# Nanobody variants against a Rhodobacterales beta/gamma crystallin

The target is a beta/gamma crystallin from Rhodobacterales, possibly a single domain of the protein. The site centres on a strand with exposed backbone, surrounded by aromatic, aliphatic and charged side chains.

Target sequence: MTPFQCTTFAAILIATPALAQNDVFYVSGAGDDYTIASNANGYVLTSRYPKARFVEAGADSRVVRGVETFYFGKDCDAFHDLFGNGTWGWANGGFGAEFDGFRLMFPRQELPEGPGLDCRW

The binder is a 122-residue nanobody (VHH) that starts as: ELQLVESGGGLVQAGGSLTVSCAASGFTLSDYIAGWSRQAPGKERELVAGISSSGRPAYADTVKGRFTISRDNAKNTLYLQMNSLKPEDTAMYYCARNKTRGRVFDVDEGYWGQGTQVTVSG

Here is the predicted structure of the unmutated complex.
């Protein structure tokens, strides 16, 4: 399943090495801990502990449980595999992301060193 | 004042059925995602079922096909019909409501009732 270009996602995904770069926890407005790693494409946010949620997405509803991963991209876009596409940005002493029906905020905190993105709300 | 009161728990034989109820007062239940969680001794709390404000249900894999969540808006009451009960379904069952009117509910952040005990023998 991994042609030569799949390096962009296969093992590399590299998600693992990126996680190893950040042993500092960032605390969401709801009190949940995340690690944040950066790469040339933006930031990867991974929850410290699994989360259990009910999610209504379109015509479907799901009860899900697992470690959450959010992606903050170069075009100020954000992504989550269940919440879909959203936006992210800096705001009033912190940063966060907005998805349809879900908001993830990190008040009074700064992202780690990364691509230097100018995403403002 | 906001209240969620569970009832209908009890002792039931394995393979049997039981319905638990949650009477809500102080707010309109259908404005929020609501659901049921359970906790057995020595185990983590588990979200077993939820129902959106629009009435769309969802279930944890551990109970899918056996449990049915429903809501009676006229009575402001949430139900969980449990069929084909197993000893591992033994737990305290809690009714919960989302704190906000969003489309995502983290039951650990919601409002909860006092719980009703369900014990499955056999």
């Amino acid at each position: 399943m991994t042609p030569f270009q799949c390096t962009t996602f296969a093992a590399i995904l590299i998600a693992t090495p990126a996680l190893a770069q950040n042993d500092v926890f960032y605390v969401s407005g709801a009190g949940d801990d995340y690690t944040i790693a950066s790469n040339a494409n933006g930031y990867v946010l991974t929850s410290r502990y699994p989360k259990a949620r009910f999610v209504e997405a379109g015509a479907d509803s799901r009860v899900v449980r697992g470690v959450e991963t959010f992606y903050f991209g170069k075009d100020c876009d954000a992504f989550h595999d269940l919440f879909g596409n959203g936006t992210w940005g800096w705001a009033n002493g912190g940063f966060g992301a907005e998805f349809d029906g879900f908001r993830l905020m990190f008040p009074r905190q700064e992202l780690p060193e990364g691509p230097g993105l100018d995403c403002r709300w | 004042e906001l209240q969620l009161v569970e009832s209908g728990g009890g002792l039931v034989q394995a393979g049997g059925s039981l319905t638990v109820s949650c009477a809500a007062s102080g707010f309109t239940l259908s404005d929020y995602i609501a659901g049921w969680s359970r906790q057995a001794p020595g185990k983590e709390r588990e979200l077993v079922a939820g129902i959106s404000s629009s009435g769309r249900p969802a279930y944890a894999d551990t109970v899918k096909g056996r449990f049915t969540i429903s809501r009676d808006n006229a009575k402001n009451t949430l139900y969980l019909q449990m069929n084909s009960l197993k000893p591992e379904d033994t737990a305290m069952y809690y009714c919960a409501r989302n704190k906000t009117r969003g489309r995502v509910f983290d039951v650990d952040e919601g409002y909860w009732g006092q719980g009703t005990q369900v014990t499955v023998s056999g």

Numbering runs sequentially along each chain, without an antibody scheme. All structures and binding outcomes here are computed predictions, not measurements. Each design mutates the template, meaning the best binder so far.

Initially, the binder's CDR3 pairs with the target strand, R103 and F105 making main-chain hydrogen bonds with target E56 and F54, respectively. CDR2 gathers around target E56, while binder I33, L47 and A58 lie against target F54.

## 1. R103Y

Swap in R103Y and the nanobody ends up a far weaker predicted binder. The CDR3 arginine rests against target E56 and pairs with its backbone. The tyrosine variant cannot be placed reliably, so lost charge complementarity is only a possible explanation. The starting design remains the template.

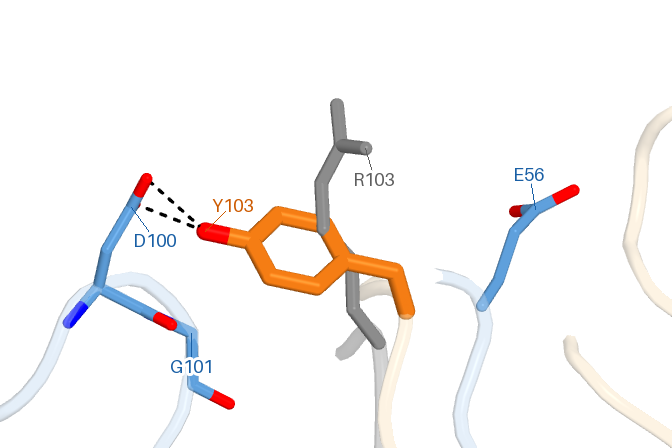
R103Y, with the old side chain in gray, the new one in orange, and target E56, D100 and G101 in blue. Each close-up shows one of several predicted models, with close polar atoms joined by dashes; the text goes by what most predictions agree on, which may be fewer bonds.

## 2. S54G and R103A

The S54G/R103A variant's predicted grip is looser than before. In the template, both CDR2 S54 and CDR3 R103 hydrogen-bond to target E56. No dependable binding geometry emerges for the variant, and neither mutation can be blamed separately. Both are dropped.

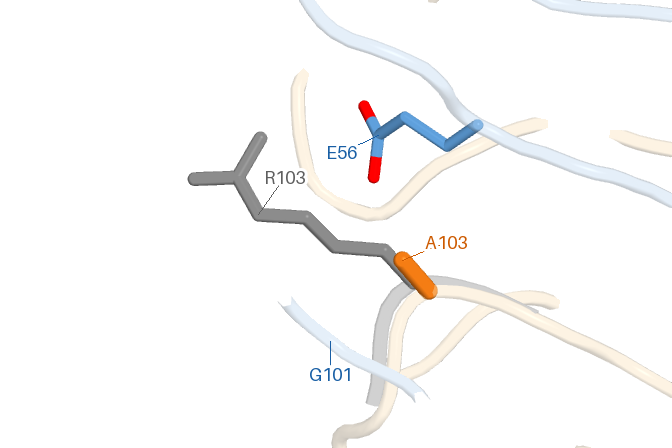
Binder R103A beside target E56 and G101.

## 3. S53R and F105W

With S53R and F105W, predicted affinity goes up. CDR2 S53 has no persistent partner, whereas the arginine forms a salt bridge and a backbone hydrogen bond with target E56. The CDR3 tryptophan retains phenylalanine's pairing and packing with target F54.

Elsewhere, binder V107 pairs with the backbone of target A52, while binder S52 and S54 lose their hydrogen bonds to E56. The new salt bridge plausibly helps, though its effect is not isolated. This design becomes the template.

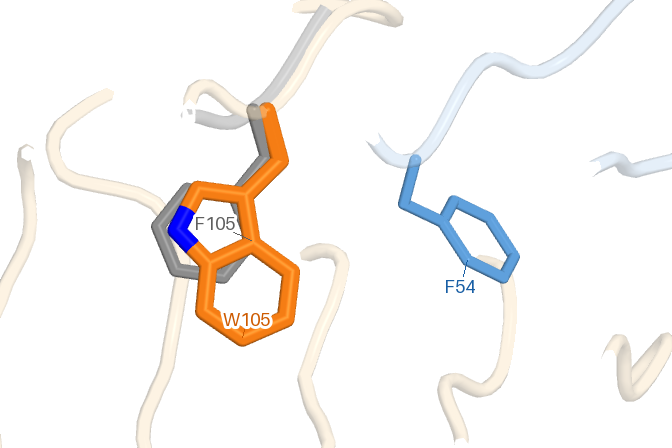
Binder F105W against target F54.

## 4. I51F and W105V

When introduced together, I51F and W105V impair predicted binding. CDR2 position 51 only grazes target F54 with either side chain. Valine at 105 keeps the main-chain bond to F54 but loses tryptophan's packing. That may account for the decline, although phenylalanine at 51 could also disturb the nanobody itself. The template stands.

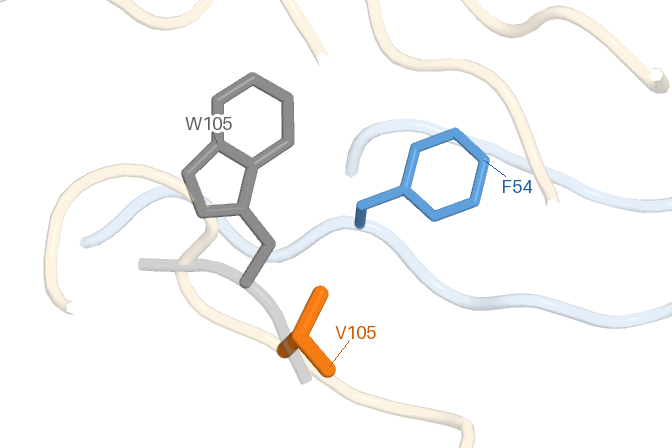
Binder W105V next to target F54.

## 5. W105F and D106G

Carrying W105F and D106G, the binder forms a far stronger predicted interaction than the template does. The restored phenylalanine engages target F54 much as tryptophan does. Binder D106 forms salt bridges with target K51 and R53 but sits near the like-charged target D32; glycine merely brushes target A52 and R53.

Binder L47 also shifts from target V63 to A52 and R53, and binder T100 reaches target G101. Less repulsion or greater backbone freedom may outweigh the lost salt bridges, but the mutations are not separated. Both enter the template.

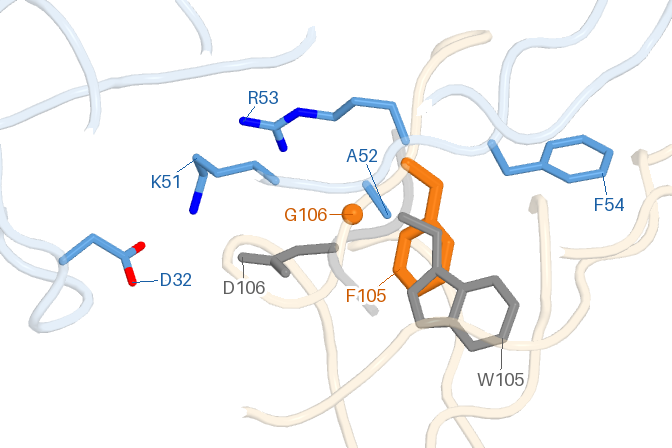
Binder W105F and D106G with target D32 and K51 through F54.

## 6. E109Y

Swap in E109Y and the nanobody is predicted to be a stronger binder. The CDR3 glutamate touches target F102, while tyrosine spreads across target G101, F102 and R103. Binder T100 gains a hydrogen bond to the G101 backbone. Either broader packing or removal of the charge could explain the gain, and Y109 is carried forward.

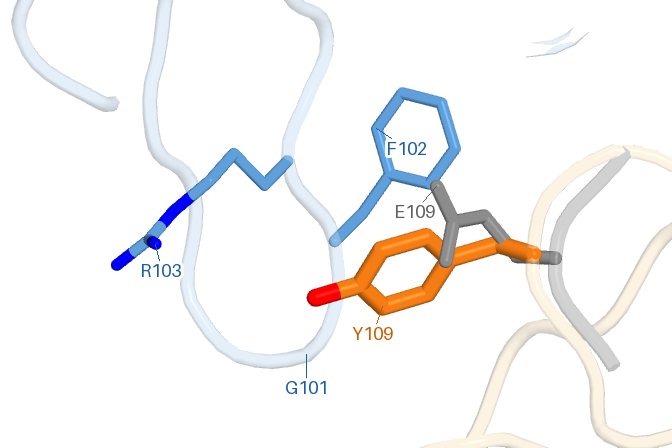
Binder E109Y alongside target G101, F102 and R103.

## 7. G106L and D108Y

The G106L/D108Y variant's modelled grip is far looser than before. Leucine fills space against target R53, F83 and F102. At CDR3 position 108, aspartate's salt bridges to target K51 and R53 give way to tyrosine packing against target D32, K51 and E68. Crowding, lost charge pairing or both may be responsible. Neither mutation is kept.

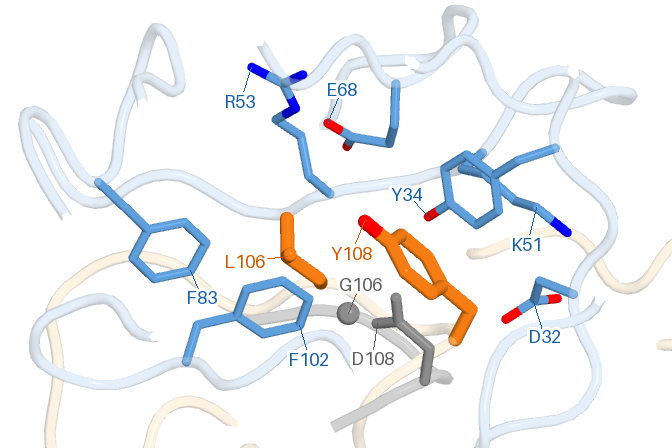
Binder G106L and D108Y among target D32, K51, R53, E68, F83 and F102.

## 8. Y59M

For Y59M, predicted affinity is essentially flat. Both side chains at this CDR2 position only skim target V63, so there seems little to gain or lose. The template keeps tyrosine.

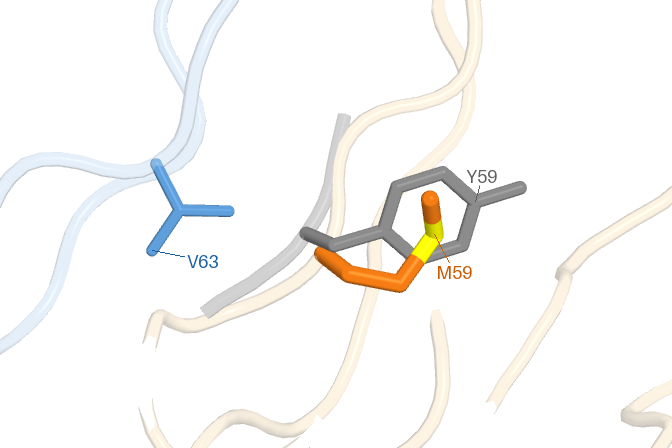
Binder Y59M near target V63.

## 9. V104L

Introduced into CDR3, V104L impairs computed binding. Valine nestles against target R53, L82 and F83. Leucine retains L82 and F83 but exchanges R53 for target V55. Since both are hydrophobic, the difference probably lies in shape, with the shorter, beta-branched residue fitting better. Valine stays.

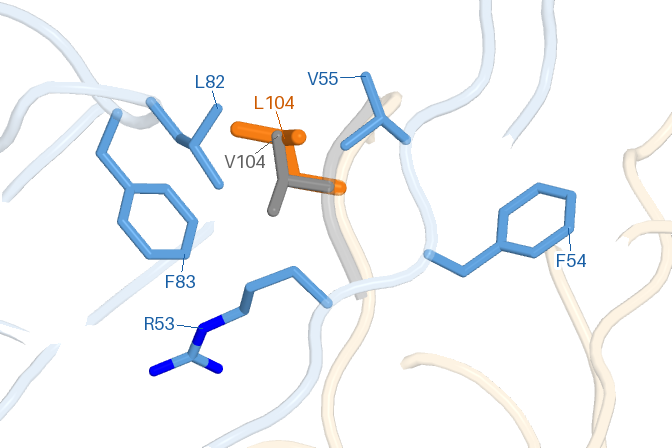
Binder V104L amid target R53, V55, L82 and F83.

## 10. G106Y

Carrying G106Y, the binder is expected to interact far more weakly than the template. Where glycine makes scant contact, tyrosine lies against target K51, R53, E68 and F102 and hydrogen-bonds to E68. Meanwhile, binder T100 loses its hold on target G101, and binder L47 leaves target A52.

Similar losses accompany leucine in design 7, suggesting that bulk here reseats CDR3 at a cost the added contacts cannot repay. Glycine is retained.

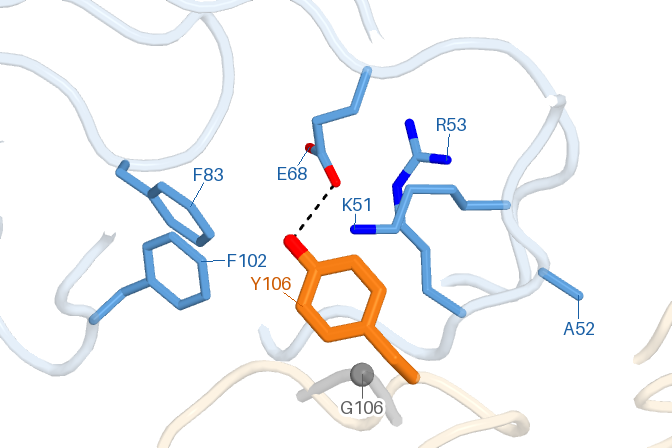
Binder G106Y with target K51, R53, E68 and F102.

## 11. F105V and D108G

Swap in F105V and D108G and the result is a far weaker predicted binder. Valine still pairs with and touches target F54. Glycine gives up aspartate's salt bridges to target K51 and R53 and only grazes target A30 and F102.

Both designs lacking D108 fare badly, as expected if those bridges matter. However, each carries another mutation, and valine at 105 also appears in the weaker design 4. The template is unchanged.

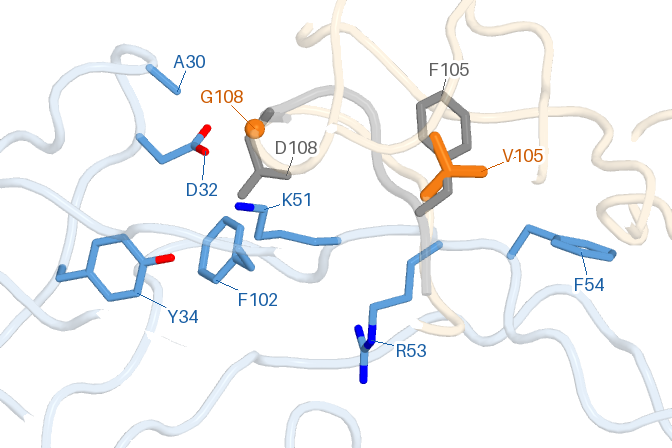
Binder F105V and D108G with target A30, K51, R53, F54 and F102.

## 12. R103K

The R103K variant's predicted grip is about as tight as before. Lysine preserves the main-chain bond with target E56 and also leans against that residue. Given the tyrosine and alanine designs, a long, positive side chain seems to suit this acidic neighbour. The template keeps arginine.

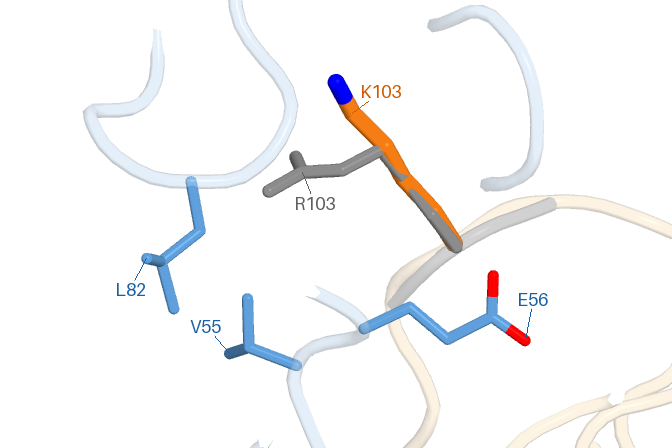
Binder R103K beside target V55, E56 and L82.

## 13. V104A

With V104A, computed affinity goes down. Alanine reaches target F83 but loses valine's contacts with target R53 and L82, and binder T100 no longer rests against target G101. Alanine apparently underfills a patch that leucine fits awkwardly, so valine remains.

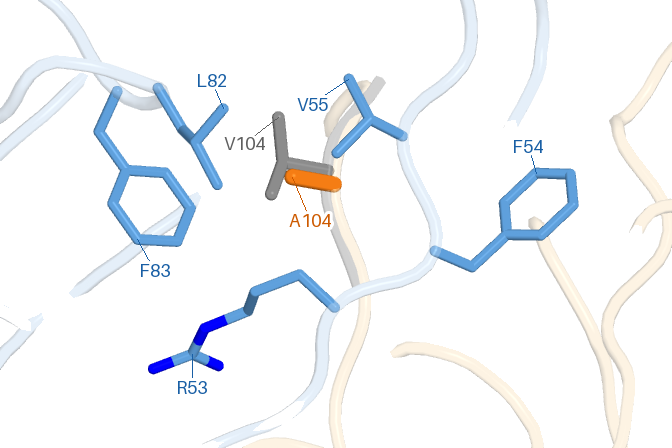
Binder V104A facing target R53, L82 and F83.

## 14. Y109T

When introduced into the template, Y109T has little effect on predicted binding. Threonine keeps contact with target F102 and trades target G101 and R103 for F83, while binder T100 loses its hydrogen bond. The gain in design 6 may therefore owe more to removing glutamate than to adding a ring. Tyrosine is kept.

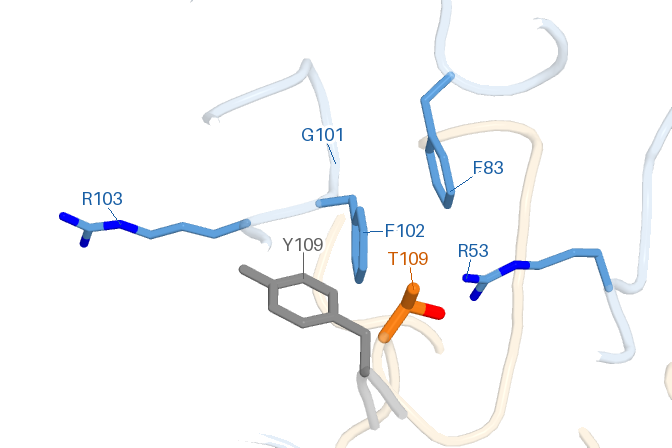
Binder Y109T near target F83, G101, F102 and R103.

## 15. T100V

Carrying T100V, the binder forms a predicted interaction that roughly matches the template's. Valine preserves this CDR3 position's packing against target G101 but loses threonine's hydrogen bond to its backbone. As in design 14, that bond appears dispensable. The template retains threonine.

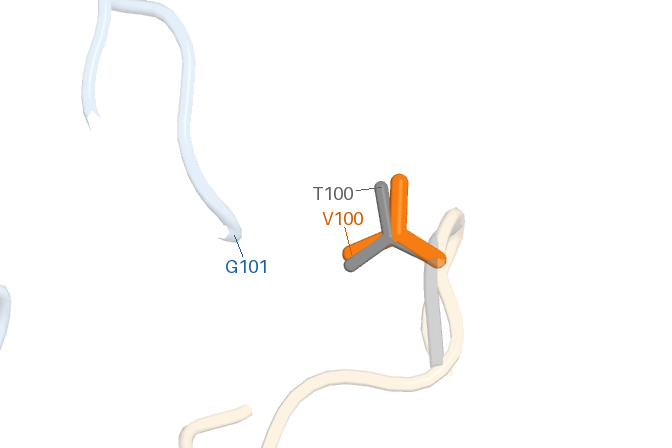
Binder T100V against target G101.

## What the target wants from a binder

The best overall is design 6, which carries S53R, D106G and E109Y relative to the start and is predicted to bind far better.

Final sequence: ELQLVESGGGLVQAGGSLTVSCAASGFTLSDYIAGWSRQAPGKERELVAGISRSGRPAYADTVKGRFTISRDNAKNTLYLQMNSLKPEDTAMYYCARNKTRGRVFGVDYGYWGQGTQVTVSG

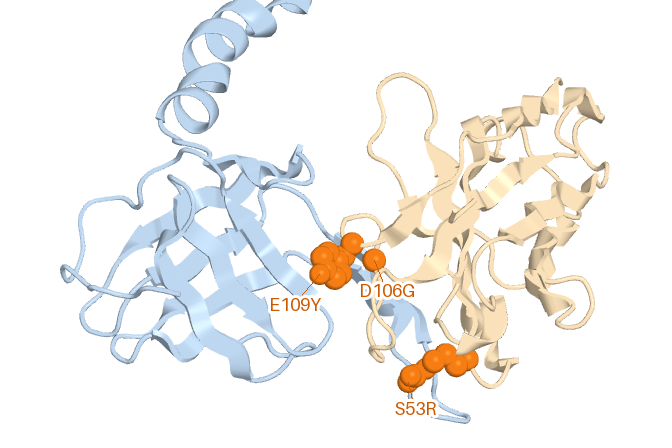
The final complex, with the target in pale blue, the binder in pale orange, and side chains that differ from the start as orange spheres.

The predictions favor a CDR3 that pairs with the target strand through binder positions 103 and 105. They prefer arginine or lysine at 103, valine over leucine or alanine at 104, and probably an aromatic residue at 105, which joins binder I33, L47 and A58 around target F54. Arginine at binder position 53 complements target E56, and aspartate at 108 complements target K51 and R53, although the evidence for both comes from paired mutations.

Binder position 106 does best as glycine, and 109 does well with uncharged tyrosine or threonine. Positions 59 and 100 tolerate the substitutions tried. The predictions argue against removing the charge at binder 103 or 108, resizing 104, or putting a bulky residue at 106, even one that makes new contacts.